# Minibinder replacements against a YiiD_Cterm thioesterase

A tryptophan set in a helix is the most distinctive residue of this site on the thioesterase (YiiD_Cterm) from Planctomycetes bacterium Pla133. The site spans that largely hydrophobic helix and the neighbouring strands. All structures and outcomes here are computed, and none has been checked by experiment.

Target sequence: MSLYPPYLLGGVRMVAVATDLRGCRVRVRHGLLNRNLNGTVFGGTLYSAADPIYAVLFWQIFAREGRAVRVWTRSASVRFRAPVTTSIEYDFHIDDDVVDRARSALDARGKFEQALHVAGVAPDGKVCVEIETVVHLAAR

Starting binder: SPEFVETKVSNPDEVIDFAQQLAKLVKEYPDDGLRRGAEIMLEMILSSATDEEFLKLLKEKIEEV

Backbone model:
């Protein structure tokens, strides 16, 4: 599980949440506290802003349905596609069909695993960072 | 489903509900990793609340859990 020193999360905000608990939008500001000497956002900040999101979203979804699940990130990968010289946003979303498949798998086999993707996107539409996490759910 | 789905919260009550669910996770589950993730998400939400009265209410609602 990740460690999050306060300076690594400076300028990270959750700017929107979904009422069905299936998504959120996270903004990483381009600011003095979270950029390196070249004026780009630290790679650690970019990953830390994304690291916990899908696992916690799955937990909330099933907790609200009265289902106790154990959730963790099995693996993750990060691709730094461009320097982050502006604010960027991640748009996390878990599709309805993924939730339905997770529920069915938990009912049938007590476990579910899924690769989920999110991109950090600048205001001009440029994808600066891509993150894939493989999330594992198990019935408690 | 390929249908358009609203994924954004546009009102304070929905933000409060989301934050209370995260606070419940922090309080009720022994898994340190998931707890830490929920704590971080709560900090991200608190950082987004620029209205002082709303921030105070949000903190109060989180503490009620």
């Amino acid at each position: 599980m990740s460690l999050y020193p306060p300076y690594l999360l400076g300028g990270v905000r959750m700017v929107a949440v979904a009422t069905d608990l299936r998504g959120c939008r996270v903004r990483v500001r381009h600011g003095l506290l979270n950029r390196n000497l070249n004026g780009t956002v630290f790679g650690g900040t970019l990953y830390s802003a994304a690291d916990p999101i899908y696992a916690v979203l799955f937990w909330q979804i099933f907790a609200r349905e009265g289902r106790a699940v154990r959730v963790w990130t099995r693996s993750a990968s990060v691709r730094f596609r461009a320097p982050v010289t502006t604010s960027i946003e991640y748009d996390f979303h878990i599709d309805d069909d993924v939730v339905d498949r997770a529920r069915s798998a938990l009912d049938a086999r007590g476990k579910f695993e899924q690769a989920l993707h999110v991109a950090g996107v600048a205001p001009d539409g440029k994808v600066c960072v891509e993150i894939e996490t493989v999330v594992h759910l198990a019935a408690r | 489903s390929p249908e358009f789905v609203e994924t954004k919260v546009s009102n304070p009550d929905e933000v409060i509900d989301f934050a209370q669910q995260l606070a419940k996770l922090v309080k009720e589950y022994p898994d340190d990793g998931l707890r830490r993730g929920a704590e971080i998400m709560l900090e991200m939400i608190l950082s987004s609340a620029t209205d002082e009265e709303f921030l105070k209410l949000l903190k109060e609602k989180i503490e009620e859990v």

Each mutant is made from, and compared with, the reference: the best design so far, initially the starting binder. Replacements always refer to the binder.

1. L22M and L25M replace two first-helix leucines that rest on target Gln60 and Trp59, respectively, while D31E lengthens a loop residue with no steady target contact. The result is a large predicted loss, and the binder cannot be placed with confidence. Flexible methionines may fill the space less well than branched leucines, though the three effects cannot be separated.

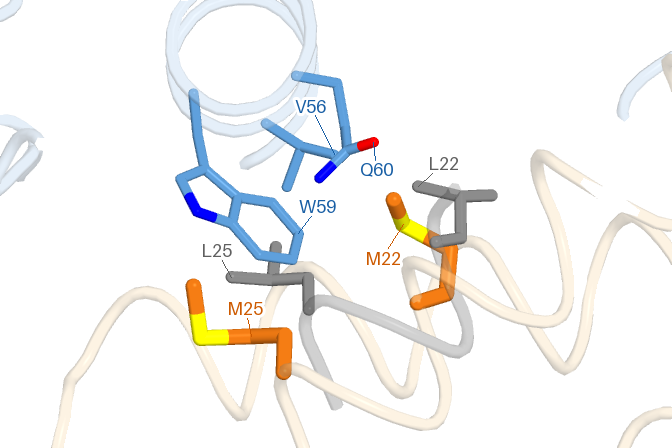
L22M and L25M near target Val56, Trp59 and Gln60, with old side chains gray, new ones orange and target residues blue. In every panel, a dashed line is a polar contact in that particular model; the text follows the consensus of the predictions, so the two can differ.

2. L25V shortens the leucine on target Trp59, and I40V trims a second-helix residue touching target Tyr4 and Leu9. M44P replaces a second-helix methionine that sits among target Val12, Arg13, Met14, Val26, Ala49 and Ile53 and shares a backbone hydrogen bond with Met14. Predicted binding is greatly reduced, with no reliable binding mode. Proline is a plausible cause, since it lacks methionine's reach and can distort a helix.

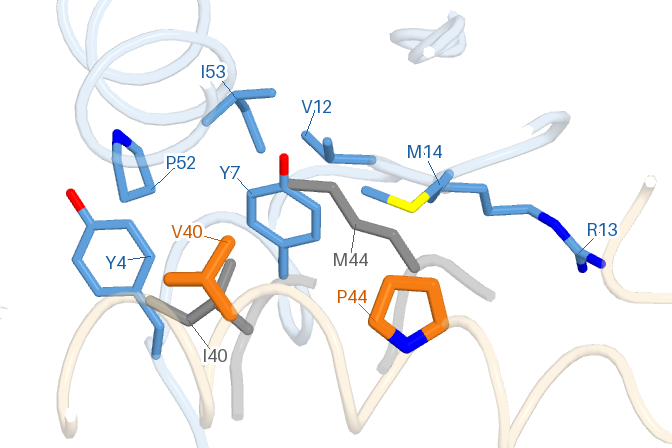
M44P and I40V with target Tyr4, Val12, Arg13, Met14 and Ile53.

3. K24E reverses a first-helix charge that has no steady target partner, L25K changes the leucine on target Trp59, and L34I alters a second-helix leucine against target Ala55, Val56 and Trp59. This mutant is a much poorer predicted binder. Ile34 keeps the same neighbours and Lys25 lies along target Trp59, Gln60 and Ala63. However, binder Asp17 loses its salt bridge to target Arg64 and binder Phe18 leaves target Leu57, suggesting that the first helix sits less well.

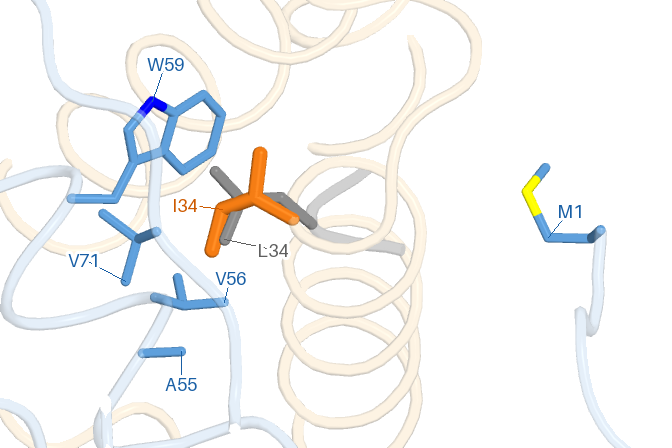
L34I beside target Ala55, Val56, Trp59 and Val71.

4. V9Y, I40W and I45F introduce aromatic rings. Binder Val9 is a loop residue without a lasting target contact, Ile40 touches target Tyr4 and Leu9, and Ile45 leans from the second helix onto target Met14. Together the replacements are predicted to impair binding severely. No dependable complex emerges, perhaps because the rings are too bulky for the spaces the isoleucines occupy.

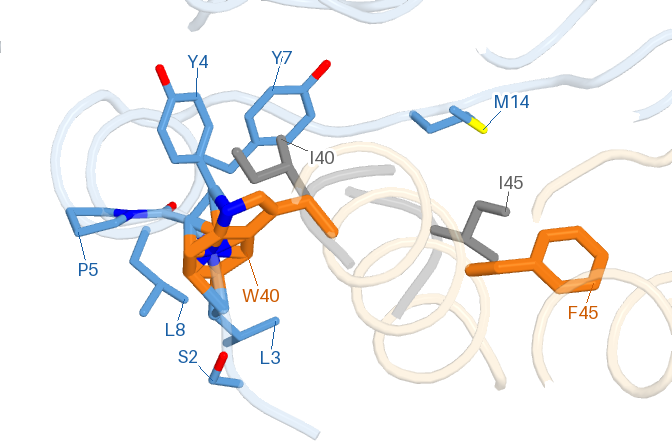
I40W and I45F near target Tyr4, Tyr7, Leu8 and Met14.

5. F18Q replaces a first-helix phenylalanine lodged among target Val17, Leu21, Leu57 and Gln60. This single change brings a large predicted loss and leaves the binder's position uncertain. The ring spans the target's strand and helix surfaces, and a polar amide is probably a poor substitute in such hydrophobic surroundings.

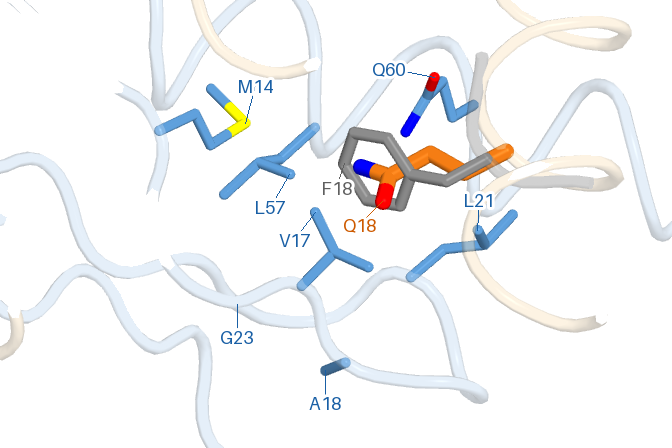
F18Q, overlaid on the reference pose, among target Val17, Leu21, Leu57 and Gln60.

6. M44E puts glutamate in place of the methionine that reaches between target Val12, Met14, Val26, Ala49 and Ile53. Predicted binding falls sharply, and no trustworthy arrangement is found. The likely reason is the cost of burying a carboxylate in a mostly nonpolar pocket.

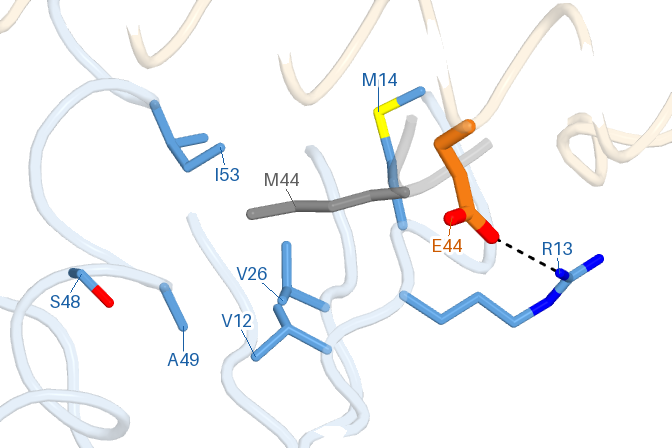
M44E with target Val12, Met14, Val26, Ala49 and Ile53.

7. L22H changes the leucine on target Gln60, K24M replaces a lysine with no steady target contact, and M44A cuts back the methionine in the pocket by target Met14. The mutant is a far poorer predicted binder and has no well-defined placement. Alanine would leave the pocket largely empty, although the other replacements may contribute.

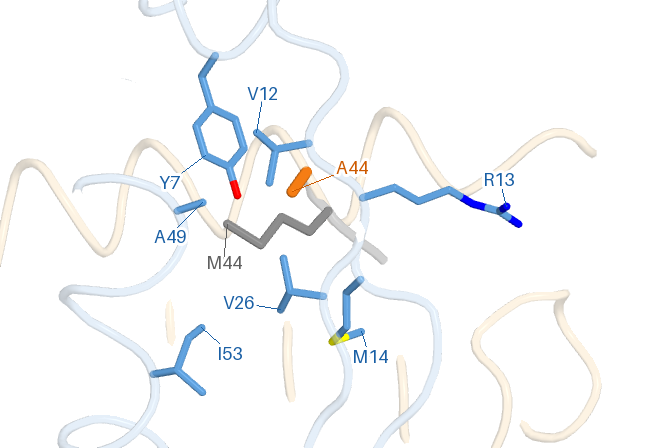
M44A with target Val12, Arg13, Met14, Val26 and Ile53.

8. Y29G removes a loop tyrosine lying against target Trp59 and Arg140, I40L reshapes the contact with target Tyr4 and Leu9, and M44V shortens the pocket methionine. A large predicted loss follows, with the complex too uncertain to describe. Valine is hydrophobic but may be too short for the pocket, and glycine gives up a ring while loosening the loop.

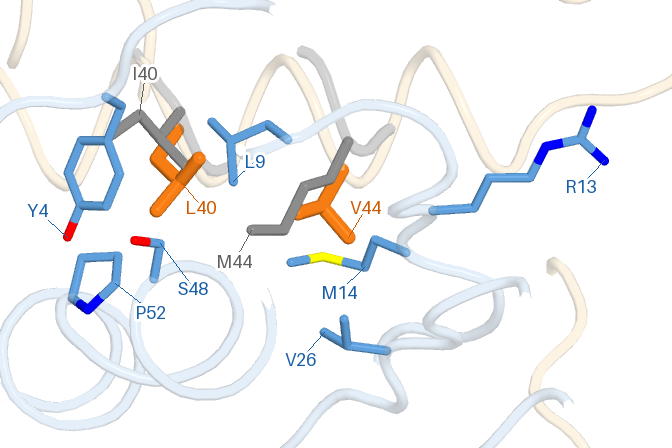
M44V and I40L, overlaid on the reference pose, near target Tyr4, Leu9, Met14 and Val26.

9. Y29F takes only the hydroxyl off the loop tyrosine beside target Trp59 and Arg140. Predicted binding is improved, and this mutant becomes the reference. Phe29 keeps both neighbours, so the ring appears sufficient. Farther away, binder Phe4 now meets target Arg25 and binder Thr7 hydrogen-bonds to the backbone of target Val15, though the contacts do not show how losing the hydroxyl brings this about.

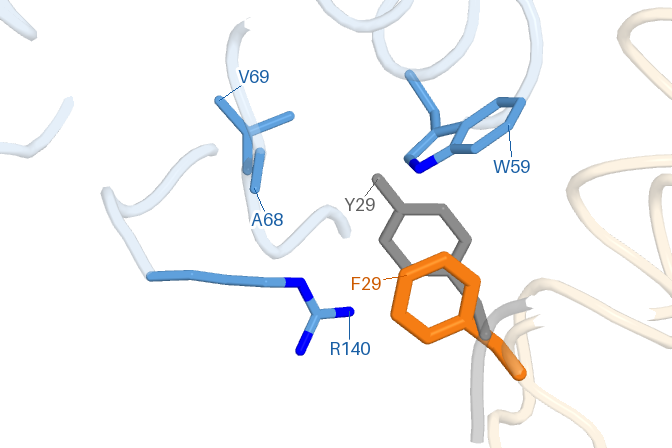
Y29F beside target Trp59, Ala68, Val69 and Arg140.

10. E14I replaces a first-helix glutamate that touches target Leu21 in the reference. In the second helix, L34T changes the leucine on target Ala55, Val56 and Trp59, and R35A removes an arginine with no steady target partner. The combination gives a predicted gain, and all three are carried forward. Binder Ile14 contacts target Val17, Thr19 and Leu21, while Ala35 just grazes target Trp59. Thr34 retains the leucine's neighbours and adds a hydrogen bond to the backbone of target Val71. Both the added nonpolar packing and this bond could help, but neither is tested alone.

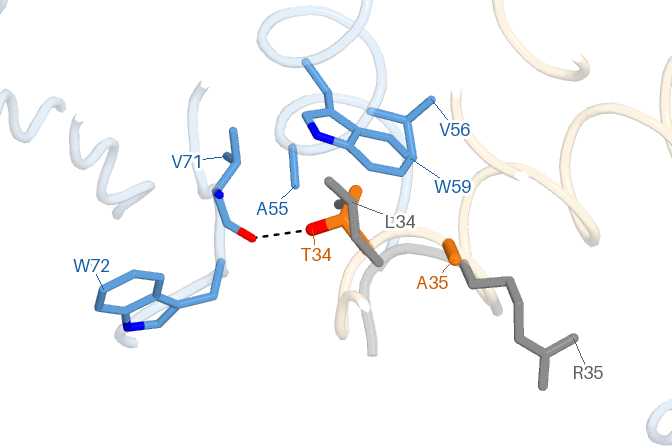
L34T and R35A near target Ala55, Val56, Trp59 and Val71.

11. I14E restores glutamate where isoleucine touches target Val17, Thr19 and Leu21. L22W enlarges the leucine on target Gln60, and L25A shrinks the one on target Trp59, Gln60 and Ala63. Predicted binding is much reduced. Trp22 reaches target Met14 and Val56 and hydrogen-bonds to Gln60, but binder Glu14 only brushes target Thr19 and Ala25 keeps only target Trp59. The binder shifts, and its Pro2 and Glu3 let go of target His93 and Thr19. The large indole may win its contacts at the expense of the overall fit.

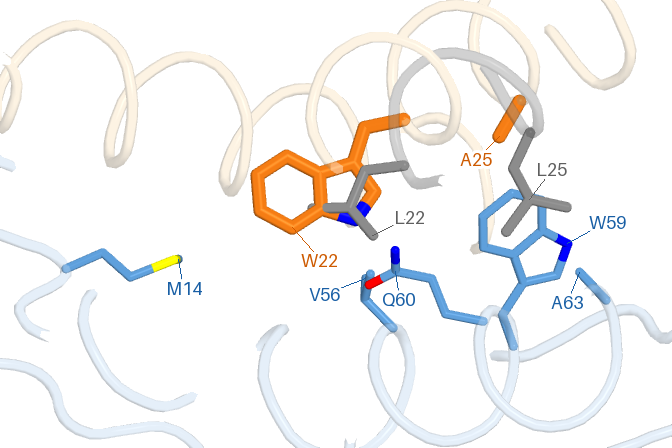
L22W and L25A with target Met14, Val56, Trp59, Gln60 and Ala63.

12. G37A adds a methyl group to a second-helix glycine that lightly touches target Pro52 and Val56. Predicted binding is essentially unchanged, so the reference stays. Ala37 rests on target Pro52, and small adjustments elsewhere may cancel: binder Leu22 and Phe29 pick up target Val56 and Ala68, while binder Thr34 loses target Ala55.

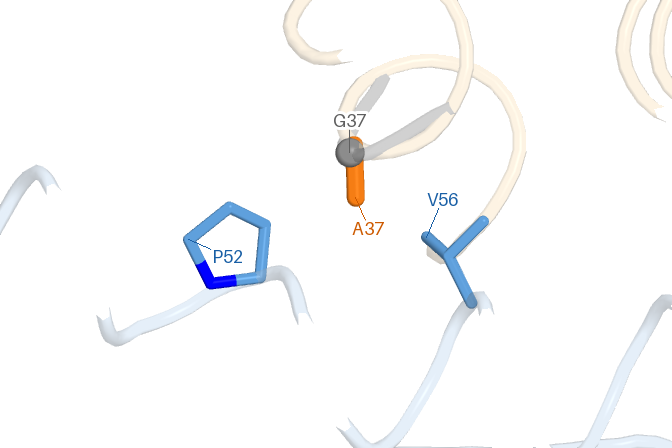
G37A next to target Pro52 and Val56.

13. V5P replaces a strand valine whose backbone pairs with that of target Val17. L22F enlarges the leucine on target Gln60, and F29E replaces the ring against target Trp59 and Arg140. The predicted loss is large, and the binder finds no convincing position. Proline has no amide hydrogen for strand pairing, and glutamate cannot cover tryptophan as a ring does, so either could be responsible, as could crowding by Phe22.

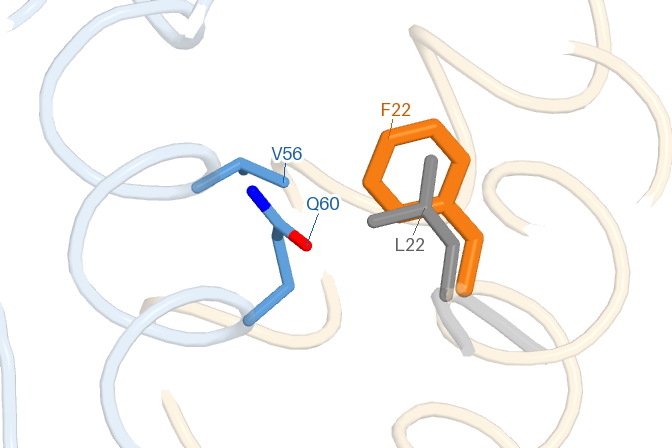
L22F, overlaid on the reference pose, beside target Val56 and Gln60.

14. P2Y changes a loop proline on target His93, F29Y returns the hydroxyl beside target Trp59 and Arg140, and A38W replaces a second-helix alanine against target Val56 and Trp59. These replacements are predicted to impair binding greatly, leaving no credible complex. Tyr29 is compatible with a defined interface in the starting binder, so suspicion falls more on the other two, particularly an indole in an alanine's space.

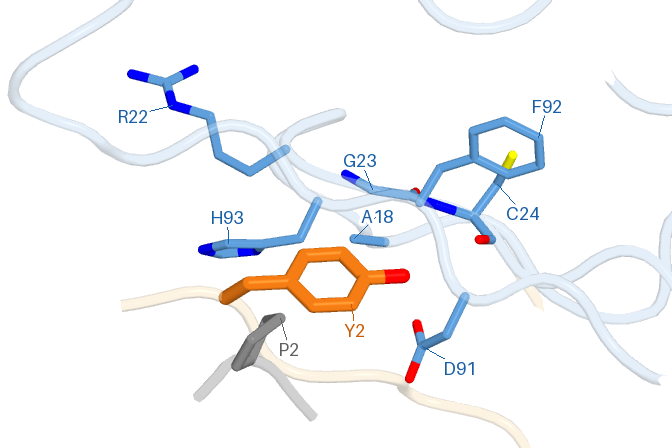
P2Y near target Gly23, Asp91, Phe92 and His93.

15. S1M alters the binder's first residue, which has no steady target contact. In the second helix, E43K reverses the charge of a glutamate on target Leu8, and S48G removes a serine hydrogen-bonded to the backbone of target Met14. There is no clear predicted gain or loss, and the reference is kept. Binder Met1 finds no lasting partner, Lys43 skims target Met1, and Gly48 makes only faint contact with target Arg13 and Met14. The serine's hydrogen bond seems dispensable.

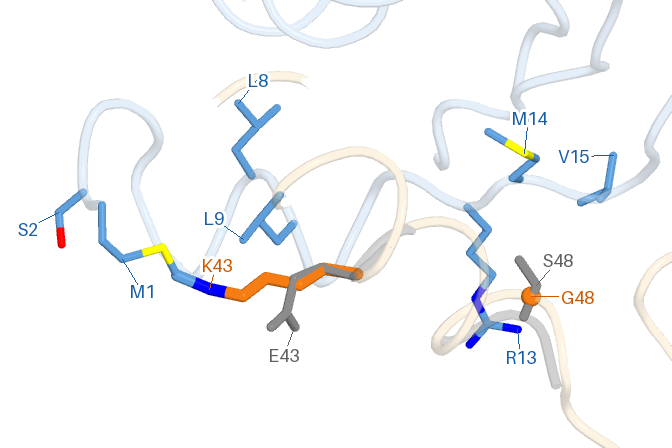
E43K and S48G with target Met1, Leu8, Arg13 and Met14.

16. T7I replaces a loop threonine that touches target Val15 and Ala16 and hydrogen-bonds to the backbone of target Met14 and Val15. Q21G removes a first-helix glutamine on target Gln60 and Arg64, and S48G again removes the serine bonded to target Met14. The mutant is a better predicted binder and becomes the reference. Ile7 keeps the main-chain pairing with target Val15 and nestles against target Met14, Val15 and Val17, while both glycines make only slight contact. Nonpolar packing may outweigh the lost hydroxyl bonds, but the effect of T7I is not isolated.

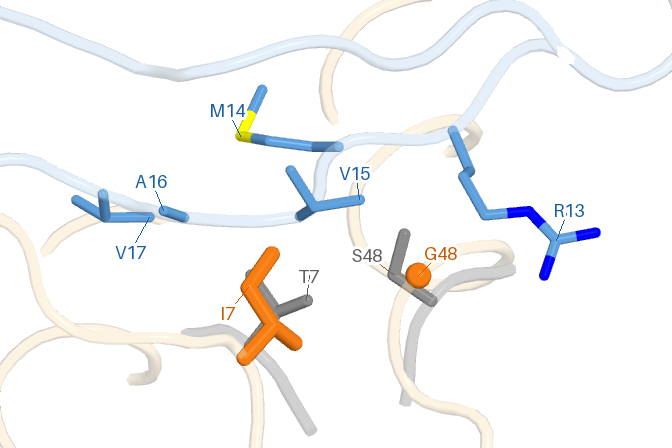
T7I and S48G along target Arg13, Met14, Val15, Ala16 and Val17.

17. G37D puts an acid at the glycine that grazes target Pro52 and Val56. Predicted binding stays about level, and the replacement is not kept. Asp37 contacts target Pro52 but lies near the like charge of target Asp51, while binder Met41 trades target Met14 for Pro52. Added packing may offset repulsion, or, as the alanine mutant also suggests, the position may simply tolerate small side chains.

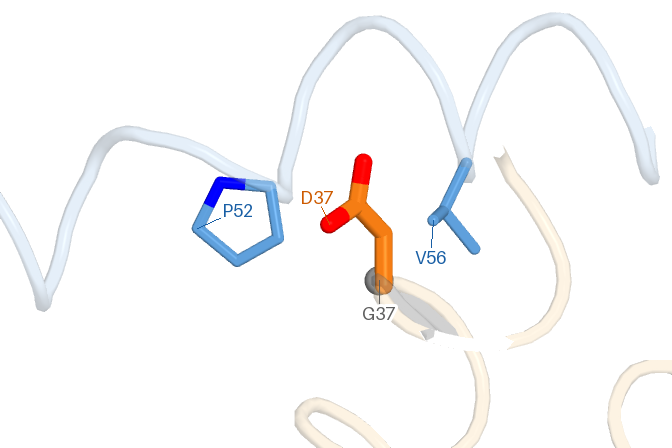
G37D next to target Pro52 and Val56.

The best design overall is mutant 16, which carries T7I, E14I, Q21G, Y29F, L34T, R35A and S48G. It is a far better predicted binder than the start, and its interface is modelled with confidence.

Final binder: SPEFVEIKVSNPDIVIDFAQGLAKLVKEFPDDGTARGAEIMLEMILSGATDEEFLKLLKEKIEEV

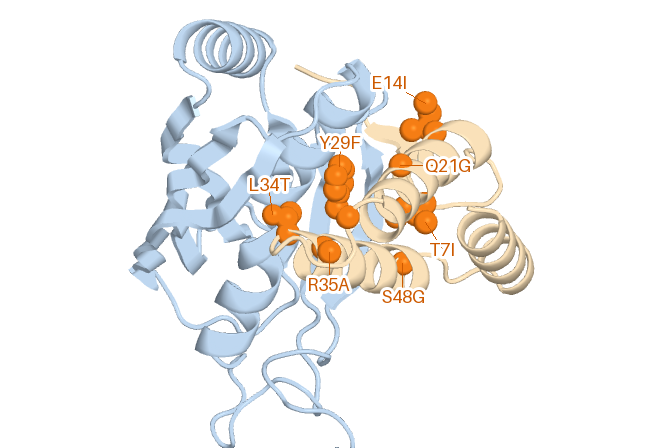
The final complex, with the target pale blue, the binder pale orange and the side chains that differ from the start as orange spheres.

## What this target wants from a binder

The predictions favor two hydrophobic anchors, each supported by a single replacement. Binder Phe18 sets a ring between target Val17, Leu21 and Leu57, and binder Met44 extends a long, uncharged chain into the pocket of target Val12, Met14, Val26, Ala49 and Ile53.

Around target Trp59, they favor binder Leu25, phenylalanine over tyrosine at position 29, a small Ala38, and Thr34, which both packs and hydrogen-bonds. Along the target strand from Met14 to Val17, they favor backbone pairing through binder Val5 and Ile7, with nonpolar cover from binder Ile7 and Ile14. Apart from Phe29, these preferences rest on combined replacements. Binder Asp17 and Asp32 complete the modelled interface with salt bridges to target Arg64 and Arg140.

The predictions argue against polar residues at the anchors and, less directly, against shortening Met44, placing proline in the pairing strand, or adding bulky rings at binder positions 22, 38, 40 and 45. Binder positions 37, 43 and 48 appear more forgiving.